The target is a STAS domain-containing protein from Gammaproteobacteria.

Target sequence: MSLELVEPGHFKLSGIINFETAPVIELQGRKLLESTSEDRWEISLRGVSQADSSALSVCLSWVRLAREHNKSICFSSMPVKLKALAQVCGIQGLINSVSCLAE

Starting antibody Fv, numbered sequentially along each chain: VH: QVQLVQSGAEVKKPGASVKVSCKGSGYIISKYYNHWVRQAPGQRLEWIGEIGARARFRYYNQKFKGRVTLTVDISASTAYMELSSLRSEDTAVYYCARELSESSDGGELGVWGQGTLVTVSS VL: DVVMTQSPLSLPVTPGEPASISCRSSQSLLYFNEPDLLNWYLQKPGQSPQLLIYGASDRASGVPDRFSGSGSGTDFTLKISRVEAEDVGVYYCMQTLQDPFTFGQGTKVEIK

All structures and binding changes described here were computed from predicted interfaces, and none was measured.

## Step 1: light 33

The light edit p.Asn33Tyr, in CDR-L1, was predicted to be harmless. Asparagine had only grazed target Gln50, whereas the larger tyrosine rested against it. Elsewhere, packing was lost between heavy Arg54 and target Glu103 and between light Glu34 and target Lys81, perhaps cancelling the gain. The starting design remained the parent, the design on which the next edit was made.

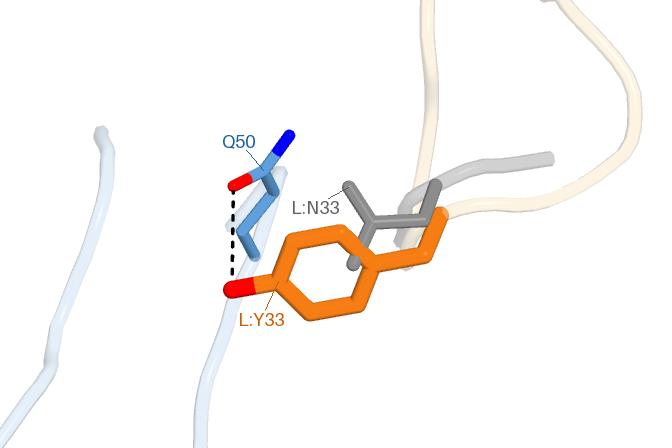
Light p.Asn33Tyr, with the old side chain in gray, the new one in orange and target Gln50 in blue. Only one of the repeated predictions is pictured each time, with dashes for its possible hydrogen bonds; some don't hold up in repeat predictions, and the text doesn't count them.

## Step 2: heavy 104

Heavy p.Ser104Pro scored below the parent. This CDR-H3 serine had lain against target Ser77, and the variant could not be placed reliably on the target. Proline restricts the backbone and lacks an amide hydrogen, so it may have disturbed the loop's shape.

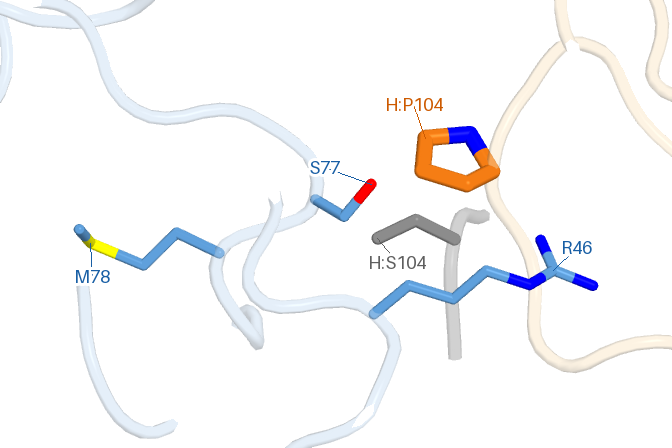
Heavy p.Ser104Pro with target Arg46, Ser77 and Met78.

## Step 3: heavy 105

The predicted effect of heavy p.Asp105Glu was neutral. Both acids packed against target Pro79 and Val80 and hydrogen-bonded to the latter's backbone, suggesting room for an extra methylene in CDR-H3. Light Glu34 lost its salt bridge to target Lys81, and the parent was kept.

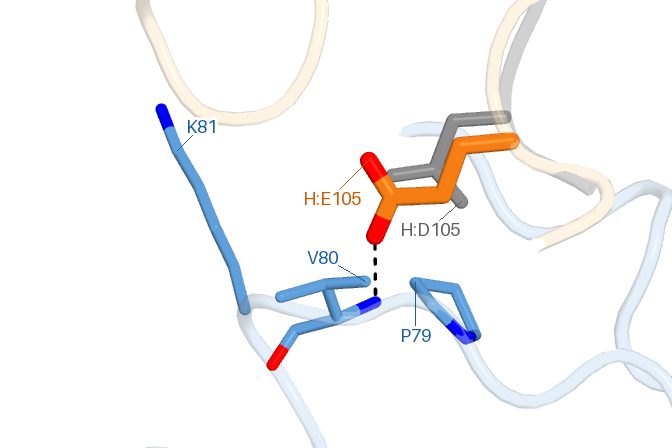
Heavy p.Asp105Glu beside target Pro79, Val80 and Lys81.

## Step 4: heavy 104 and light 32

Heavy p.Ser104Asn + light p.Phe32Met was expected to give a weaker binder. In the parent, the serine touched target Ser77, while the CDR-L1 phenylalanine lay across target Val48 to Ala51, Pro79 and Lys81. Flexible methionine may have replaced that flat ring poorly, but the variant's pose was uncertain and neither edit was tested alone.

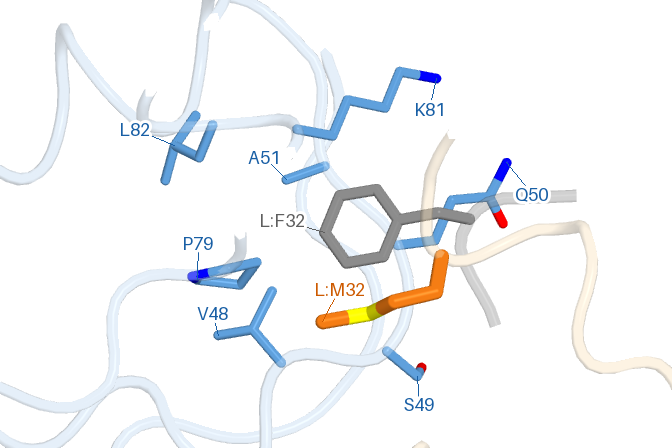
Light p.Phe32Met among target Val48 to Ala51, Pro79 and Lys81.

## Step 5: heavy 99 and light 97

The pair heavy p.Glu99Gln + light p.Leu97Val was predicted to be harmful. The CDR-H3 glutamate had formed a salt bridge with target Arg46, and the CDR-L3 leucine had leaned on target Ser49. No trustworthy complex emerged. Either the missing charge or valine's shorter reach could have been responsible.

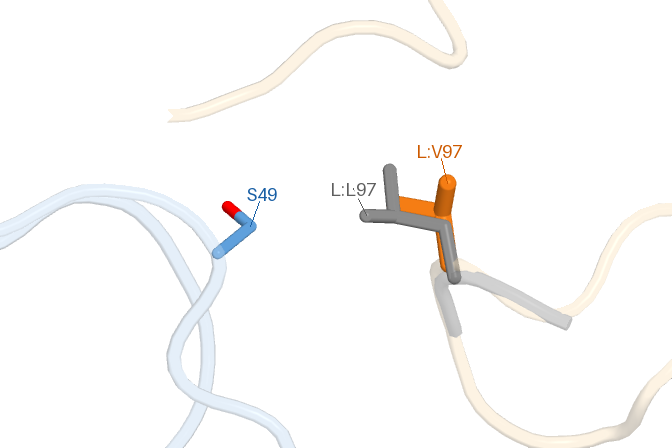
Light p.Leu97Val near target Ser49.

## Step 6: light 99

Light p.Asp99Gln, in CDR-L3, scored far above the parent and replaced it. Aspartate had made a salt bridge with target Lys12, while glutamine merely brushed target Arg46. However, target Lys12 gained packing from heavy Phe57 and a backbone hydrogen bond from heavy Arg58, and heavy Tyr33 settled against target Ser77. Light Phe32 lost its contact with target Val48 and its backbone bond to target Ser49. The neutral amide may have allowed a better overall fit, although its own contacts did not explain so large a gain.

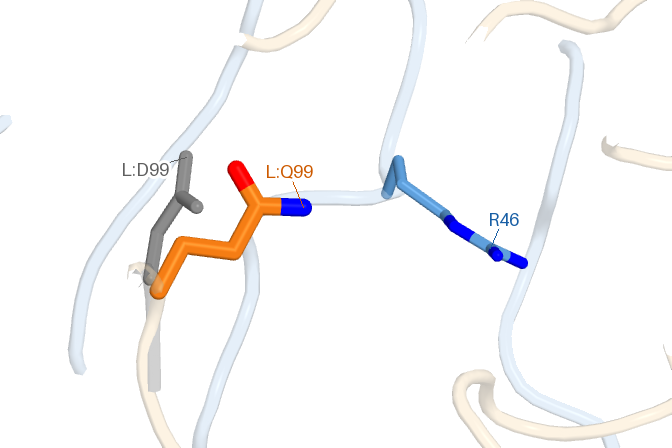
Light p.Asp99Gln with target Arg46.

## Step 7: heavy 57

With heavy p.Phe57Gln, the antibody was expected to be a much weaker binder. This CDR-H2 ring had covered His10, Lys12, Glu42 and Ser44 on the target's strands, and the variant found no convincing placement. Although those residues are polar, their surface probably favored a broad aromatic face over a flexible amide.

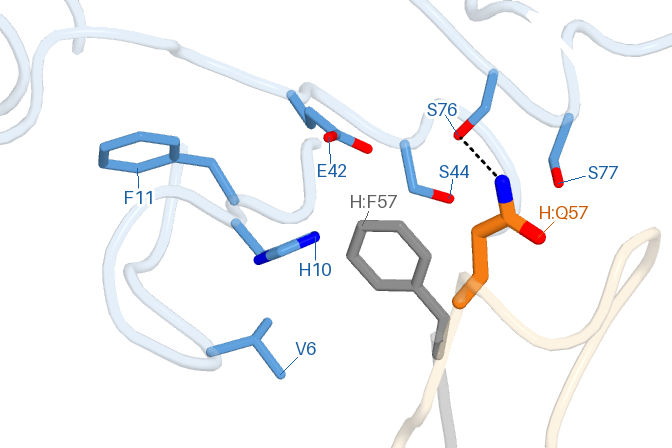
Heavy p.Phe57Gln with target residues including His10, Glu42 and Ser44.

## Step 8: heavy 28 and light 35

Heavy p.Ile28Thr + light p.Pro35Tyr was predicted to be helpful, and both edits were carried forward. Heavy position 28, in CDR-H1, had no lasting target contact before or after. In CDR-L1, proline had skimmed target Lys81, and tyrosine made no consistent contact.

Elsewhere, hydrogen bonds appeared from heavy Arg56 to target His10 and from heavy Ser104 to target Arg46 and Ser77. Heavy Tyr33 and Arg58 gave up their gains from step 6, and heavy Arg54 lost a salt bridge to target Glu42. The benefit was presumably indirect and could not be assigned to either edit.

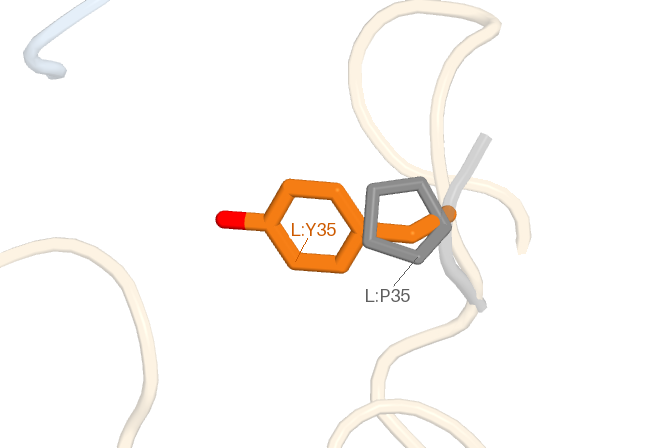
Light p.Pro35Tyr, with no target residue near enough to draw.

## Step 9: heavy 59 and 99

For heavy p.Tyr59Thr + p.Glu99Lys, the predicted effect was strongly negative. The CDR-H2 tyrosine had rested on target Glu4, Val6 and Lys12, none of which threonine held. Lysine traded the salt bridge with target Arg46 for a glancing contact. Among backbone hydrogen bonds, heavy Gly106 gained one to target Arg46 and heavy Arg56 lost its link to target His10. Placing a positive charge near arginine was a plausible cost, though the edits were not separated.

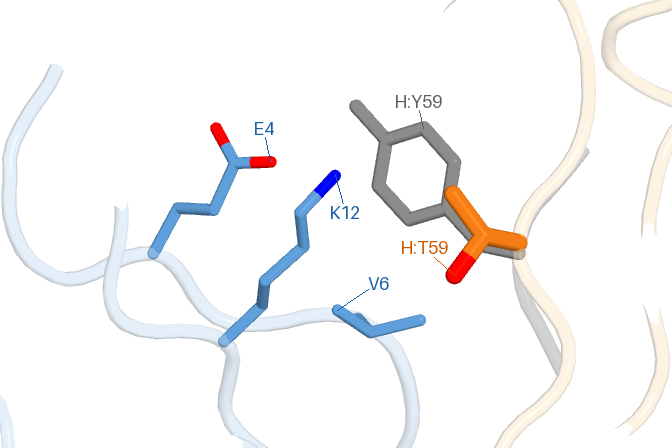
Heavy p.Tyr59Thr beside target Glu4, Val6 and Lys12.

## Step 10: light 32

Light p.Phe32Gln scored far below the parent. Glutamine hydrogen-bonded to the backbone of target Val48, Ser49 and Ala51, but the ring's broad packing shrank to target Gln50 and Pro79. Hydrogen bonds also vanished from light Leu30 to target Gln50, heavy Arg56 to target His10, and heavy Ser104 to target Ser77. The new polar bonds apparently could not make up for a ring lying across these target loops.

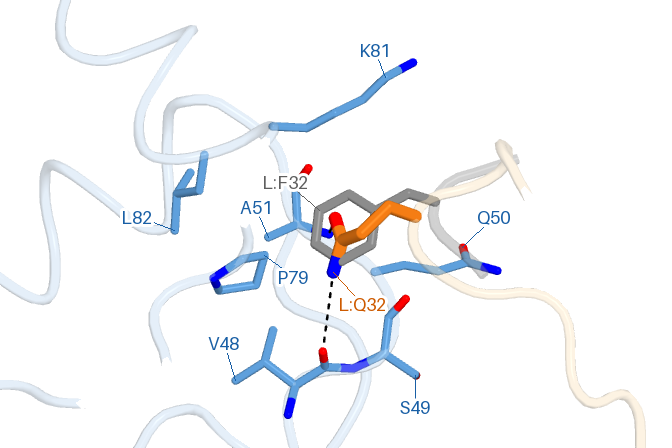
Light p.Phe32Gln with target Val48 to Ala51, Pro79 and Lys81.

## Step 11: heavy 59

Heavy p.Tyr59Asp scored about level with the parent, which was retained. Aspartate exchanged tyrosine's packing on target Glu4, Val6 and Lys12 for a salt bridge to that lysine, which lost a hydrogen bond from light Gln99. Charge pairing seemingly compensated for the ring. This raised suspicion of heavy p.Glu99Lys in step 9 without clearing threonine, which cannot form such a bridge.

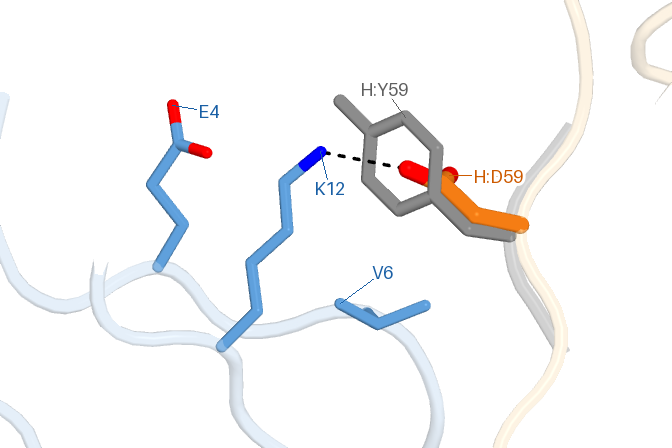
Heavy p.Tyr59Asp near target Glu4, Val6 and Lys12.

## Step 12: heavy 33 and light 32

Together, heavy p.Tyr33Phe + light p.Phe32Val were predicted to be very harmful. The CDR-H1 tyrosine had packed against target Arg46 and hydrogen-bonded to target Ser77. Phenylalanine lacks its hydroxyl, and valine at light 32 was probably too small to span the target loops around Ser49 and Pro79. The complex could not be modelled with confidence, and each edit's share remained unknown.

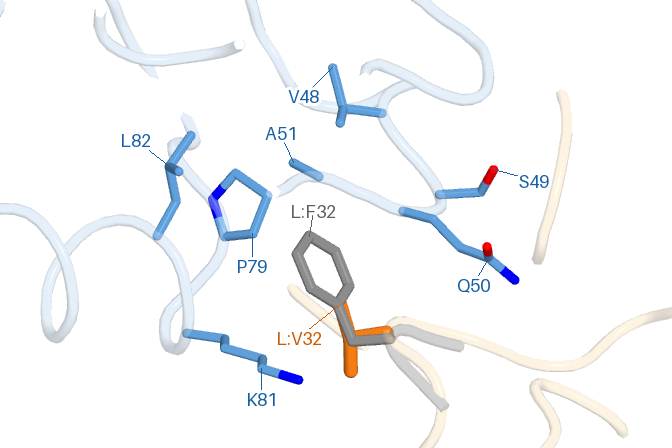
Light p.Phe32Val among target Val48 to Ala51, Pro79 and Lys81.

## Step 13: heavy 54

The predicted effect of heavy p.Arg54Glu was positive, making this variant the parent. Both side chains lay against target Leu101. Heavy Arg58 gained packing with target Glu7, while heavy Ser104 lost its hydrogen bond to target Ser77. These contacts offered no clear explanation. The acid may have tempered the positive charge of CDR-H2, whose Arg56 sat close to target Arg40.

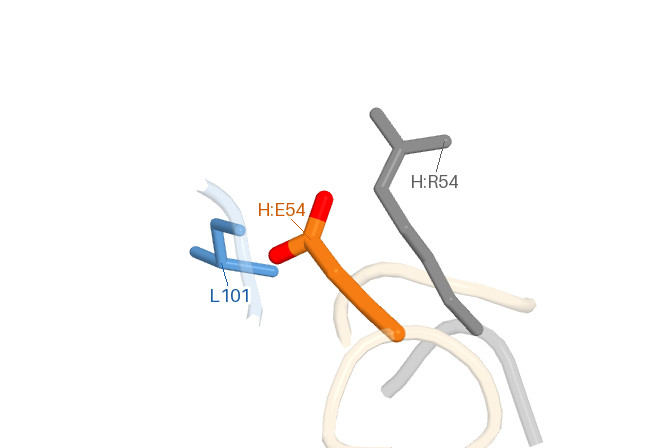
Heavy p.Arg54Glu beside target Leu101.

## Step 14: heavy 99 and light 33

A much weaker binder was expected from heavy p.Glu99Asp + light p.Asn33Asp. The glutamate had paired with target Arg46, and the asparagine had just reached target Gln50. The variant had no dependable pose. A shorter acid may have fallen short of the arginine, but the added charge in CDR-L1 could also have contributed.

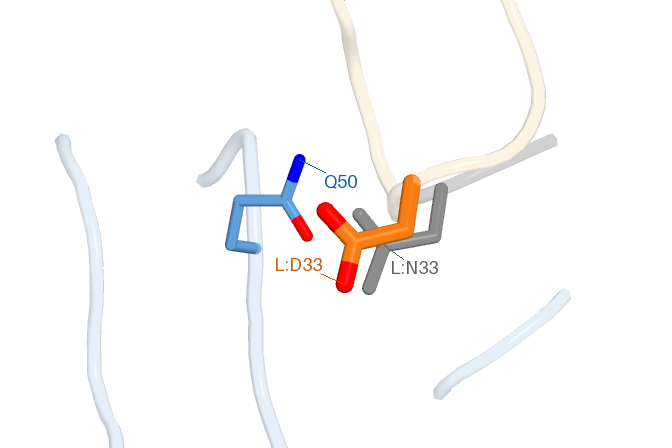
Light p.Asn33Asp near target Gln50.

## Step 15: heavy 58 and light 31

Heavy p.Arg58Lys + light p.Tyr31Ala scored far below the parent. The CDR-H2 arginine had both packed and formed a salt bridge with target Glu7, whereas lysine, despite its matching charge, only grazed target Val6 and Glu7. In CDR-L1, tyrosine's packing against target Ser49 dwindled to a faint touch. Heavy Phe57 gained contact with target His10 and Glu42, but heavy Arg56 lost its backbone bond to that histidine. Losing the guanidinium group, the ring or both may have caused the drop.

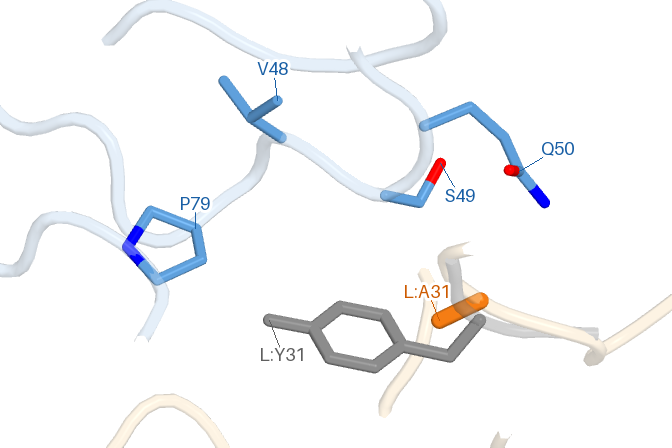
Light p.Tyr31Ala with target Val48, Ser49, Gln50 and Pro79.

## Step 16: heavy 52

Heavy p.Gly52Leu was expected to give a stronger binder and was carried forward. Glycine had made no stable target contact, and leucine only brushed target Ser77, with no other contacts changing. The side chain may have filled spare space or steadied CDR-H2, as so marginal a contact explained little.

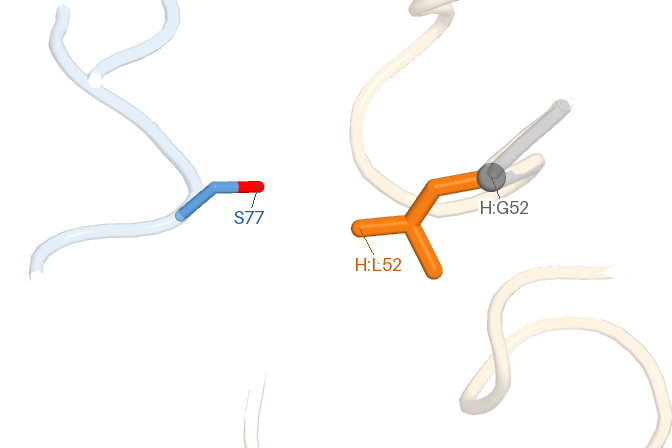
Heavy p.Gly52Leu beside target Ser77.

## Step 17: heavy 54 and 57

Heavy p.Glu54Arg + p.Phe57Tyr was predicted to be harmful, so the parent stayed. Arginine still met target Leu101, and tyrosine kept the ring's packing against target Lys12, Ser44 and Arg46. Light Gln99 added packing with target Lys12, so the contacts did not account for the decline. Reversing step 13 was a likely contributor, while the hydroxyl's effect was not isolated.

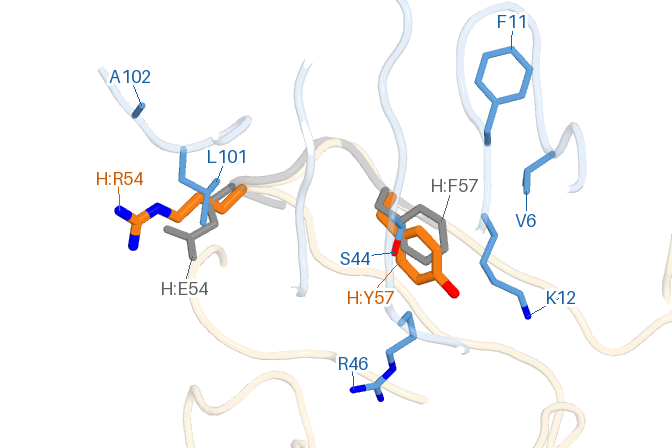
Heavy p.Glu54Arg + p.Phe57Tyr with target residues including Lys12, Ser44, Arg46 and Leu101.

## The design and its target

The best design came from step 16 and carried heavy p.Ile28Thr + p.Gly52Leu + p.Arg54Glu with light p.Pro35Tyr + p.Asp99Gln. It scored far above the start, and its interface was predicted with confidence.

Final sequence: VH: QVQLVQSGAEVKKPGASVKVSCKGSGYTISKYYNHWVRQAPGQRLEWIGEILAEARFRYYNQKFKGRVTLTVDISASTAYMELSSLRSEDTAVYYCARELSESSDGGELGVWGQGTLVTVSS VL: DVVMTQSPLSLPVTPGEPASISCRSSQSLLYFNEYDLLNWYLQKPGQSPQLLIYGASDRASGVPDRFSGSGSGTDFTLKISRVEAEDVGVYYCMQTLQQPFTFGQGTKVEIK

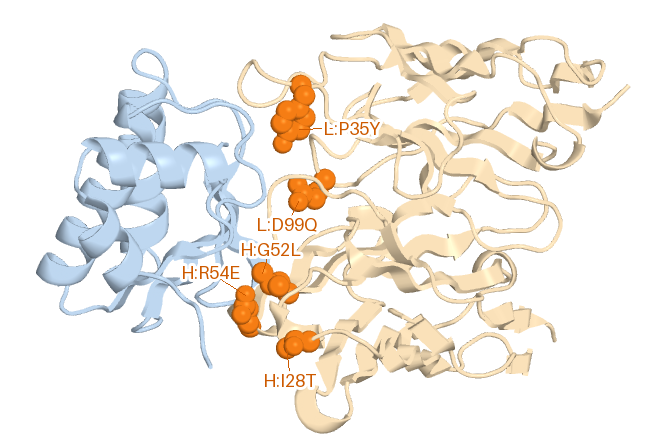
The whole final complex, with the target in pale blue, the binder in pale orange and side chains that differ from the start as orange spheres.

The predictions favored aromatic rings at light 32, across the target loops around Ser49 and Pro79, and at heavy 57, on the target's strands. Glutamine alone at either position was very costly. Target Arg46 was held by heavy Tyr33, Glu50 and Glu99, and every variant replacing heavy Glu99 scored lower, though always with a second edit. Support for keeping heavy Tyr33, heavy Arg58 and light Tyr31 likewise came from paired edits.

Around that core, the predictions preferred glutamine to aspartate at light 99, glutamate to arginine at heavy 54, and leucine to glycine at heavy 52. They tolerated tyrosine at light 33, either acid at heavy 105, and aspartate at heavy 59. They argued against putting proline at heavy 104, disturbing the acid at heavy 99, or trading either key ring for a flexible polar side chain, even one that added hydrogen bonds.